Reading a nanobody interface with an ArpU family regulator

The target is an ArpU family phage transcriptional regulator from Agrilactobacillus composti, or possibly one domain of it. The binder is a nanobody (VHH) of 116 residues.

Target sequence: MGITMTLMQDLDAKQTQRKVDQFLRGHWQRTLRAGLGQQLPGSKPTGDARSIARRLGAQQQVKETLRVIDSLAPIYQVILKGLYLQREPLPRWQLLEQTGYGRTQYSKLKQKALLYFADGYMLEDLHVYNAKTDK

Starting binder sequence: QVQLQESGGGLVQAGGSLRLSCVASGRFSHKWVMVWFRQAPGKERKFVAAIHVSVIEYAESVKGRFTISRDNAKNTVHLQMNSLKPEDTAVYYCHSGRWNSPTEYWGKGTQVTVSS

Here is the predicted structure of the unmutated complex.
């Protein structure tokens, strides 16, 4: 792979935002519980390699998610914490109040927050790219 | 494909220290979980310590005595073993697995013998 030959990939911002939203929304509570090492009733404690890898992986995902959000400008932190780090997402009216912006500007800030999250997250690539044309 | 090579084992008196290293021959990424296991003769292999990027877990029997660390530049994981006891005698194996798939690799092991 030639790094200089592949620097210019065409980002699909809409699909990237959708992928980040699904990543943060769909598995957060399951990942959090797995990262804390909780045992379900009827499960046996295990020290096997596969179980250890999944448990530490979940812990690292939680730590990395929090690191990325905390690294963003405060406005994006308010939005992402309100949408994804609560038991239930805060309603839009409350996020408008907390951010101090109207609906249109809030939507643009949310879109940027999702893209910035993808840019900072190191454990997997959350970007979606347009199909490349062979040259 | 990843190959793992342990080193640093040997014979040591109780109360002594050893530092194990596990060098990977392939490129590591932050997707790999590195684990130390140990196996005494005639016994099942047991978990010792694990590290994934910055999260760490230890078996209860080694907490406070062993320290796992990672040198990403050298593709190496270390296990610093202090206050060694005869029951720490075992072959120590390095293991590498992905947190999100069943792919895994094992090293050949390095012998640690702690004399009383």
């Amino acid at each position: 792979m030639g790094i200089t030959m592949t620097l210019m990939q065409d980002l699909d911002a809409k699909q990237t935002q959708r992928k980040v939203d699904q990543f943060l929304r769909g598995h957060w509570q399951r990942t959090l519980r797995a990262g804390l090492g909780q045992q379900l009733p009827g499960s046996k404690p295990t020290g096997d390699a596969r179980s250890i890898a999944r448990r530490l992986g979940a812990q690292q995902q939680v730590k990395e998610t929090l690191r990325v959000i905390d690294s963003l400008a405060p406005i994006y932190q308010v939005i992402l914490k309100g949408l994804y780090l609560q038991r239930e997402p805060l309603p839009r009216w409350q996020l408008l109040e907390q951010t101090g912006y109207g609906r249109t500007q809030y939507s643009k800030l949310k879109q940027k927050a999702l893209l910035y999250f993808a840019d900072g997250y190191m454990l997997e690539d959350l970007h979606v790219y347009n199909a490349k044309t062979d040259k | 494909q990843v190959q793992l090579q342990e080193s640093g084992g040997g014979l040591v008196q109780a109360g002594g220290s050893l530092r194990l290293s596990c060098v990977a021959s392939g490129r590591f990424s932050h997707k790999w979980v590195m684990v130390w296991f140990r196996q005494a003769p005639g016994k099942e292999r047991k978990f010792v310590a694990a590290i994934h990027v910055s999260v760490i877990e230890y078996a209860e029997s080694v907490k406070g005595r062993f320290t796992i660390s990672r040198d990403n530049a050298k593709n190496t994981v270390h296990l610093q073993m202090n206050s060694l006891k005869p029951e720490d005698t075992a072959v120590y194996y390095c293991h590498s697995g992905r947190w999100n798939s069943p792919t895994e690799y094992w090293g050949k092991g390095t012998q640690v013998t702690v004399s009383s």

The site is a helical stretch of the target running from A49 to K63, together with the loop residues G47, M122 and L123. Residues are numbered sequentially along each chain, so the nanobody's numbers follow no antibody scheme. Every structure and binding outcome here comes from prediction, and none has been measured. Each step alters the best design so far, called the template, and is compared with it.

1. Q: The binder's V33, in CDR1, rests against the target's A53 and L56. Is V33->Y predicted to improve binding, or is it a liability?

A: It is a serious predicted liability, and V33 stays. The variant has no reliable bound arrangement, so its contacts cannot be read. A tyrosine ring probably needs more room than this spot against the helix offers.

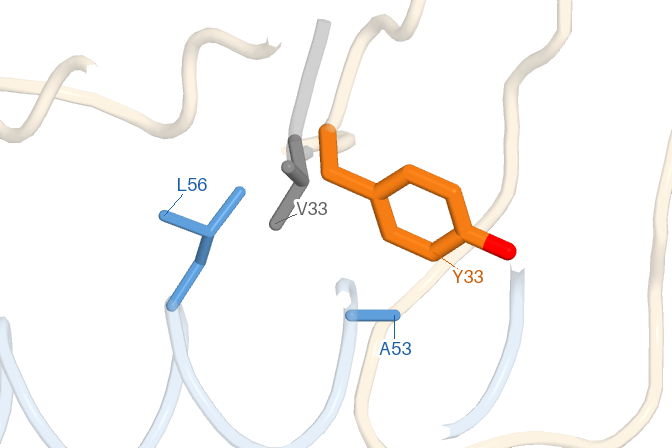
V33->Y beside the target's A53 and L56, with the old side chain gray, the new one orange and target residues blue. Throughout, dashed lines are the polar contacts of just the one model drawn; some don't hold up in repeat predictions, and the text doesn't count them.

2. Q: The binder's K31, also in CDR1, only grazes the target's L123. Would you label K31->Y a gain, a loss or neutral for predicted binding?

A: A loss, so the template keeps lysine. The model cannot place the variant on the target with confidence. The old contact is too slight to explain why.

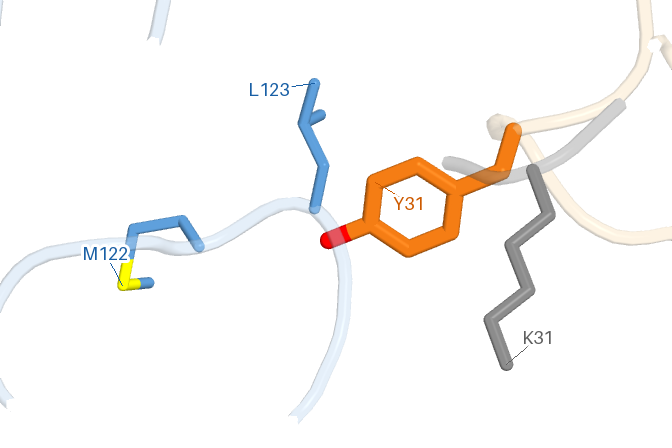
K31->Y near the target's M122 and L123.

3. Q: In the binder's CDR2, V53 lies against the target's Q60, while V55 touches L56, Q59 and Q60 and hydrogen-bonds to Q60 through its backbone. Do V53->I and V55->A together reduce predicted affinity?

A: Yes, they reduce it sharply, and the pair is set aside. No dependable complex emerges. Alanine would cover less of the helix than valine does, but this step alone cannot assign the loss to either change.

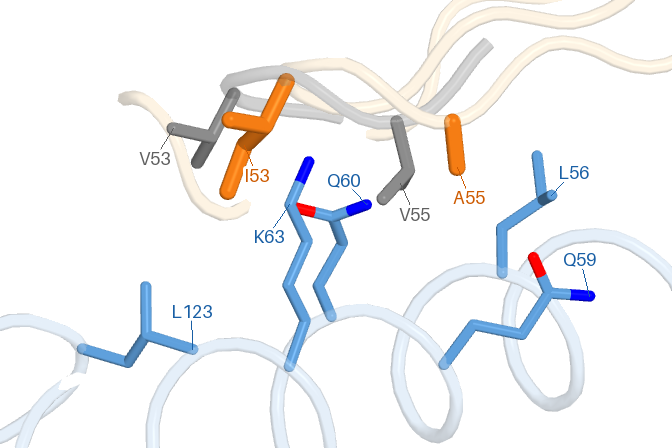
V53->I and V55->A with the target's L56, Q59, Q60, K63 and L123.

4. Q: The binder's V53 has the target's Q60 as its partner. Does V53->I by itself weaken or strengthen predicted binding?

A: It strengthens predicted binding, and this variant becomes the template. I53 still lies against Q60. Isoleucine keeps valine's branched shape and adds a carbon, which may fill the space more snugly, though no new partner appears to confirm it. The result also points to V55->A as the likely source of the loss in step 3.

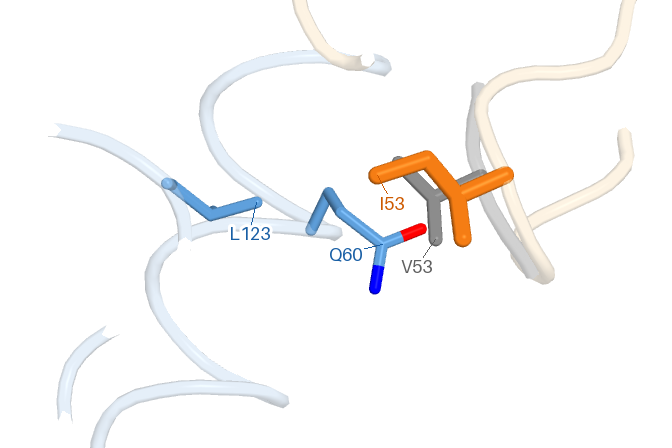
V53->I with the target's Q60 and L123.

5. Q: The binder's V33 meets the target's A53 and L56, and its V35 meets the target's I52. Is modelled binding impaired by V33->M with V35->W?

A: Yes, modelled binding is badly impaired, and both valines remain. The variant finds no convincing position on the target. Both replacements are larger, so crowding against the helix is plausible, as in step 1, but their separate effects are unknown.

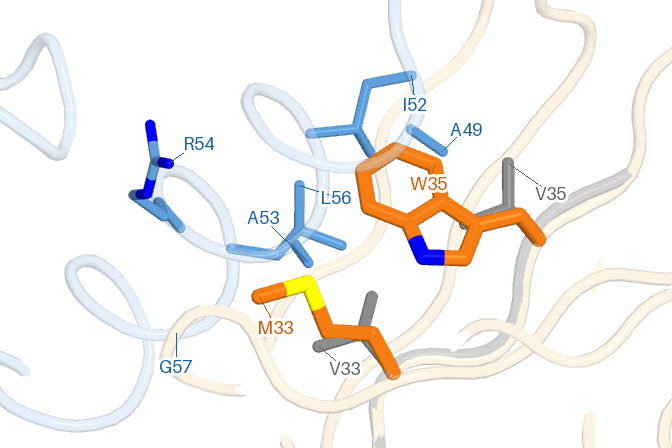
V33->M and V35->W, overlaid on the template's pose, with the target's A49, I52, A53, R54, L56 and G57.

6. Q: The binder's S101, in CDR3, makes a backbone hydrogen bond to the target's R50. How would you evaluate the effect of S101->Y on computed affinity?

A: Computed affinity decreases greatly, so serine is retained. Y101 only brushes R50, and the hydrogen bond is gone. Since that bond uses the backbone, the bulky ring may act indirectly, by shifting the loop.

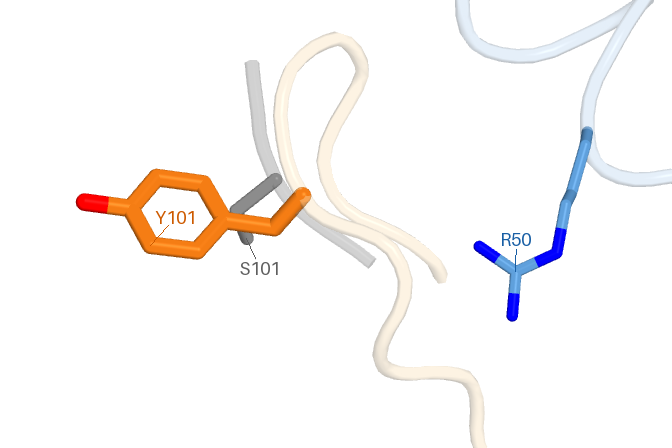
S101->Y next to the target's R50.

7. Q: The binder's W99, in CDR3, lies over the target's G57 and Q61. Should W99->Y improve predicted binding, or prove a liability?

A: Neither; the prediction is about neutral, and the template is unchanged. Y99 keeps the contact with G57 but not with Q61. Glycine has no side chain and leaves a flat patch on a helix, which either aromatic ring can probably cover.

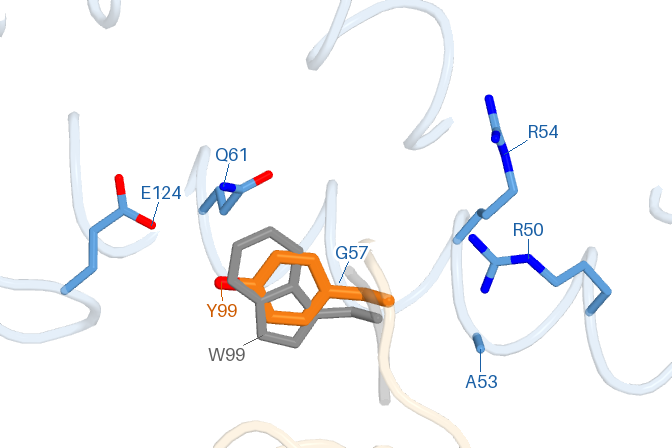
W99->Y among the target's R50, A53, R54, G57, Q61 and E124.

8. Q: The binder's S54, in CDR2, hydrogen-bonds to the target's Q60 through its backbone and also bonds to the target's K63. In the prediction, is S54->M a gain, a loss or neutral?

A: A large predicted loss, and S54 stays. No trustworthy pose is found. Methionine lacks serine's hydroxyl and puts a long, greasy chain into a polar spot, so both lost hydrogen bonding and crowding could contribute.

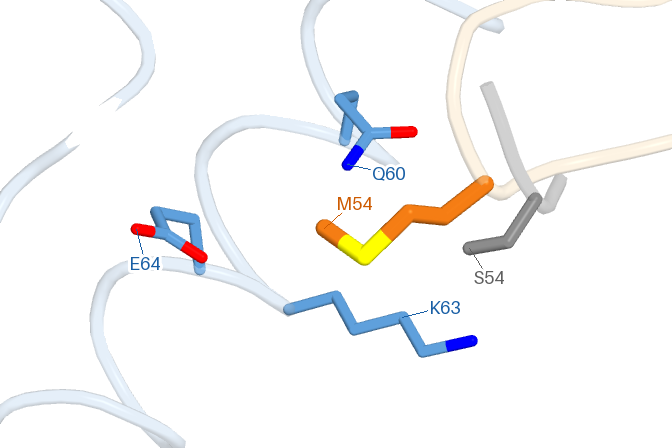
S54->M with the target's Q60, K63 and E64.

9. Q: In the binder's CDR3, W99 covers the target's G57 and Q61, and E104 just reaches the target's A49. Does combining W99->Y with E104->Q reduce expected affinity?

A: No, expected affinity stays much as it is, and neither change is adopted. Y99 touches both G57 and Q61 here, while Q104 remains at the fringe of A49. Read with step 7, this suggests that the charge at binder position 104 matters little.

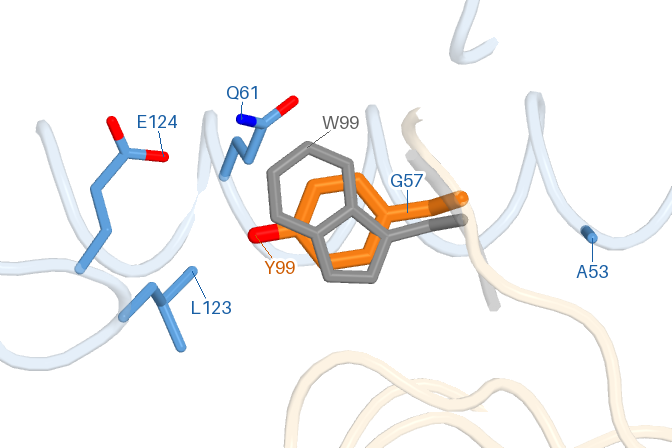
W99->Y with the target's A53, G57, Q61, L123 and E124.

10. Q: The binder's H52, in CDR2, sits against the target's L56 and Q60, and its W99 against the target's G57 and Q61. Do H52->L and W99->Y weaken or strengthen modelled binding?

A: They strengthen modelled binding, and both enter the template. L52 and Y99 keep their predecessors' partners, although the binder's V33 loses touch with L56. Because W99->Y alone is neutral in step 7, H52->L is the likelier source of the gain, though it is not tested singly. Nonpolar leucine plausibly suits the target's L56 better than a polar histidine ring does.

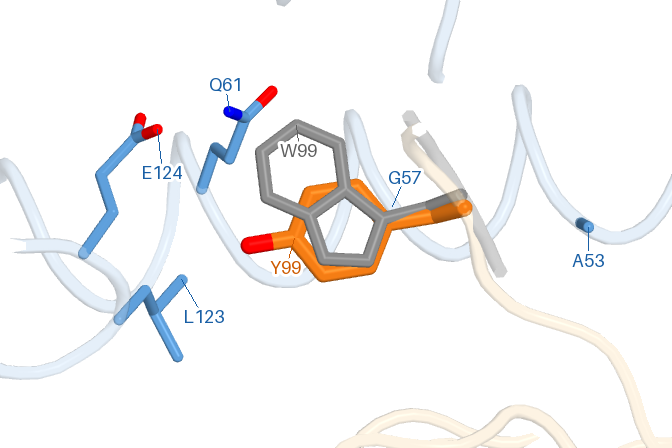
W99->Y in this variant, shown with the target's A53, G57, Q61, L123 and E124.

11. Q: In this template the binder's R98, in CDR3, makes only glancing contact with the target's A53. Is predicted binding impaired by R98->N?

A: No, predicted binding is preserved at about the same level, and R98 is kept. N98 forms a backbone hydrogen bond to the target's R50, and the binder's V33 regains L56. These added contacts bring no clear benefit, a reminder that a new bond need not make a better design.

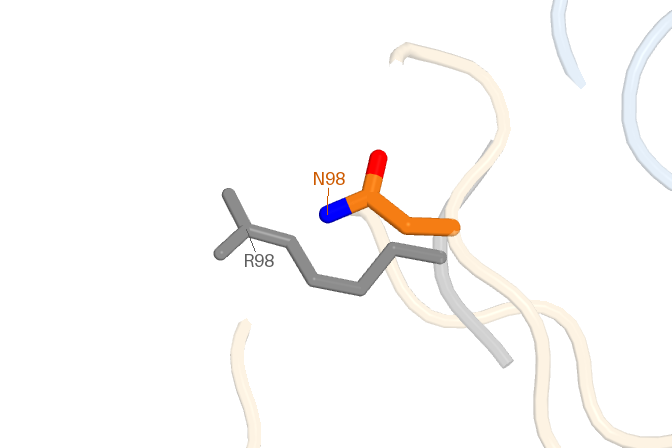
R98->N, with no target residue near enough to be drawn.

12. Q: The binder's L52 contacts the target's L56 and Q60. What effect does L52->V have on computed affinity?

A: Computed affinity decreases steeply, so leucine stays. V52 touches L56 but no longer Q60. The binder's V35 also loses the target's I52, and the binder's A50 loses L56, while its K31 picks up packing against L123. Histidine and leucine both reach Q60, so this position seems to need length as well as nonpolar character.

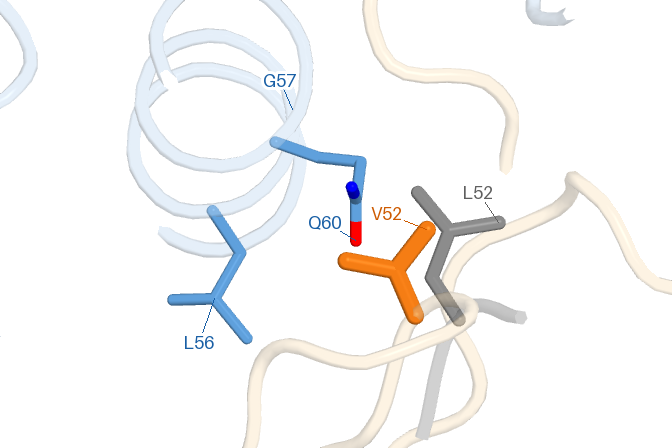
L52->V with the target's L56, G57 and Q60.

13. Q: The binder's V55 nestles against the target's L56, Q59 and Q60, and its Y99 against the target's G57 and Q61. Is V55->Y with Y99->H predicted to improve binding, or to be a liability?

A: It is a major predicted liability, and neither change is carried forward. The model gives no credible docked arrangement. Tyrosine may be too large at position 55, or histidine a poor cover for the glycine patch; the pair does not separate these possibilities.

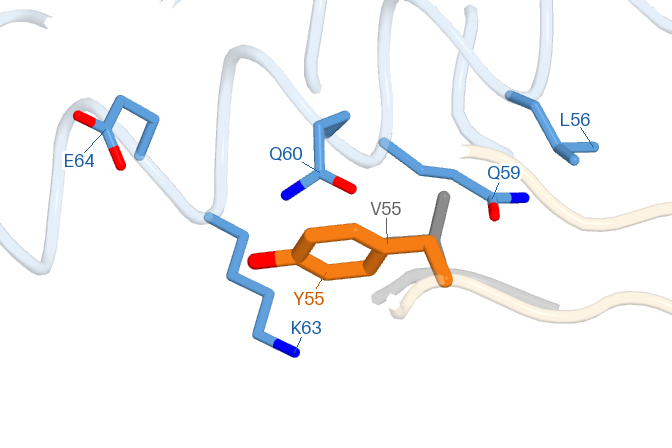
V55->Y, overlaid on the template's pose, with the target's L56, Q59, Q60, K63 and E64.

14. Q: The binder's V55 touches the target's L56, Q59 and Q60. Its E57, also in CDR2, forms a salt bridge with the target's R55 and leans on L56. Is V55->T with E57->G a predicted gain, a loss or neutral?

A: A predicted loss, and the template stands. T55 keeps valine's partners and adds hydrogen bonds to Q60, but the binder's G57 has no lasting contact. Elsewhere, the binder's Y99 gains the target's L123 and E124, while its V35, A50 and S54 lose their links to the target's I52, L56 and K63, respectively. The missing salt bridge is a plausible cause, though neither change is isolated.

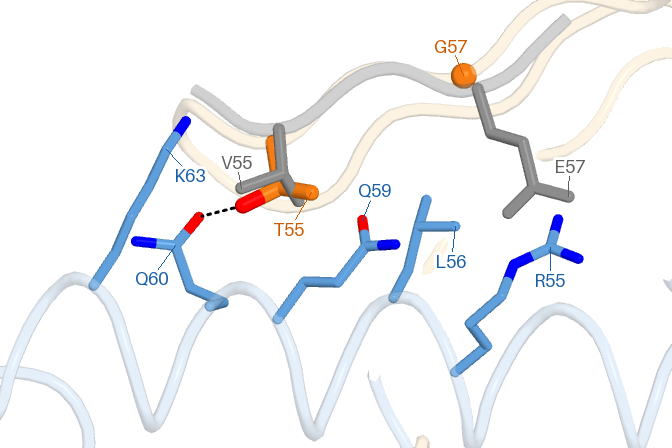
V55->T and E57->G with the target's R55, L56, Q59, Q60 and K63.

15. Q: The binder's V33 now rests on the target's A53. Does V33->T reduce predicted affinity?

A: Yes, it reduces it, and valine remains. T33 still meets A53, but the binder's A50 loses the target's L56. Threonine is close to valine in size, so its hydroxyl is probably unwelcome on this nonpolar patch. Together with step 1, this suggests a need for a side chain both compact and nonpolar.

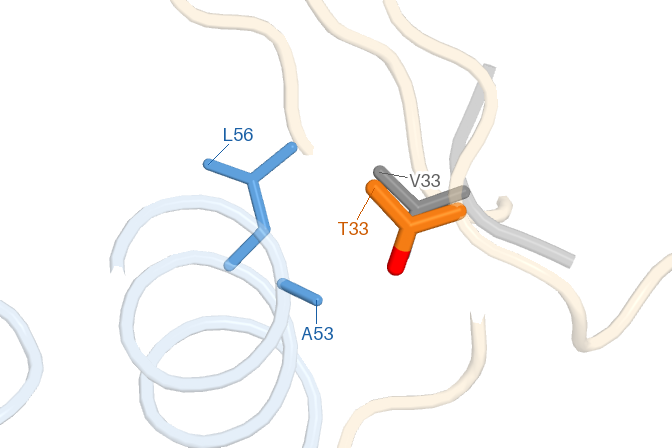
V33->T with the target's A53 and L56.

16. Q: The binder's P102, in CDR3, skims the target's R50. Does P102->Y weaken or strengthen expected binding?

A: Neither; expected binding is roughly steady, and proline is kept. Y102 settles against R50, as aromatic rings often do with arginine, yet without clear benefit. This position appears to have room for a ring that its neighbour, position 101, does not tolerate in step 6.

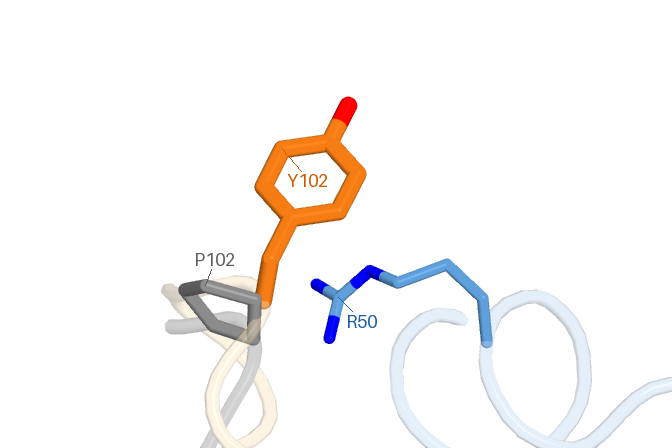
P102->Y beside the target's R50.

17. Q: In this template the binder's K31 hydrogen-bonds to the backbone of the target's M122 and L123. Is modelled binding impaired by K31->F?

A: No, modelled binding is largely preserved, and the template keeps lysine. F31 trades those bonds for packing against L123, apparently an even exchange. Tyrosine fares worse in step 2, but on a different template, so the contrast cannot be pinned on its hydroxyl.

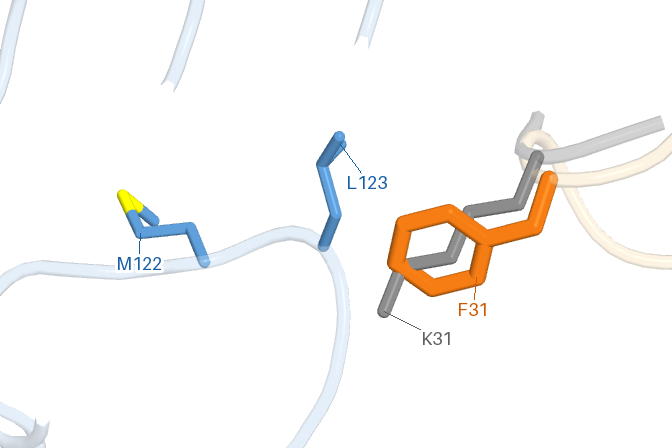
K31->F with the target's M122 and L123.

The best design is the one from step 10, carrying H52->L, V53->I and W99->Y. It is predicted to bind far better than the starting nanobody, with moderate confidence in the modelled interface.

Final binder sequence: QVQLQESGGGLVQAGGSLRLSCVASGRFSHKWVMVWFRQAPGKERKFVAAILISVIEYAESVKGRFTISRDNAKNTVHLQMNSLKPEDTAVYYCHSGRYNSPTEYWGKGTQVTVSS

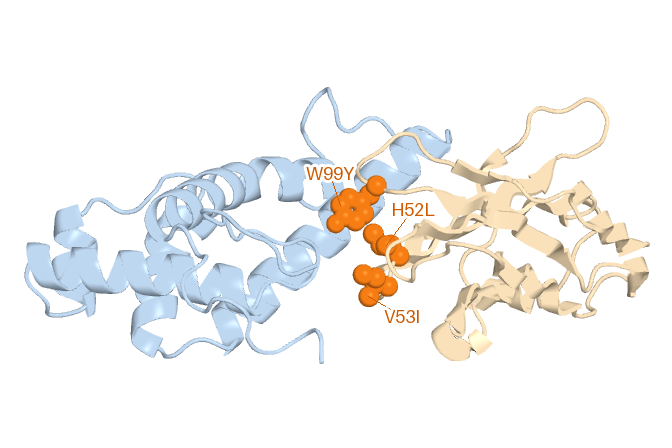
The whole final complex, with the target pale blue, the binder pale orange and the side chains that differ from the start as orange spheres.

For this target, the predictions favor closely fitted nonpolar side chains along the helix. The binder's V33 and V35 meet the target's A53 and I52, and its F37, F47 and H95, never varied here, cover the area around the target's A49 and I52. CDR2 surrounds the target's L56 and Q60, where the favored binder residues are leucine at 52, isoleucine at 53 and valine at 55, alongside A50.

The predictions also favor keeping the polar contacts beside this core: the binder's S54 with the target's Q60 and K63 and, on less direct evidence, the binder's E57 with the target's R55. Either tyrosine or tryptophan serves at binder position 99, over the target's G57 and Q61. Lysine at binder position 31 holds the target's loop backbone, though phenylalanine does about as well, and positions 98, 102 and 104 tolerate the changes tried.

What the predictions disfavor in the binder is bulk or polarity at 33, a shorter side chain at 52, methionine at 54 and tyrosine at 101. Shrinking V55 also looks costly, while the evidence against enlarging V35 or V55 comes only from paired changes.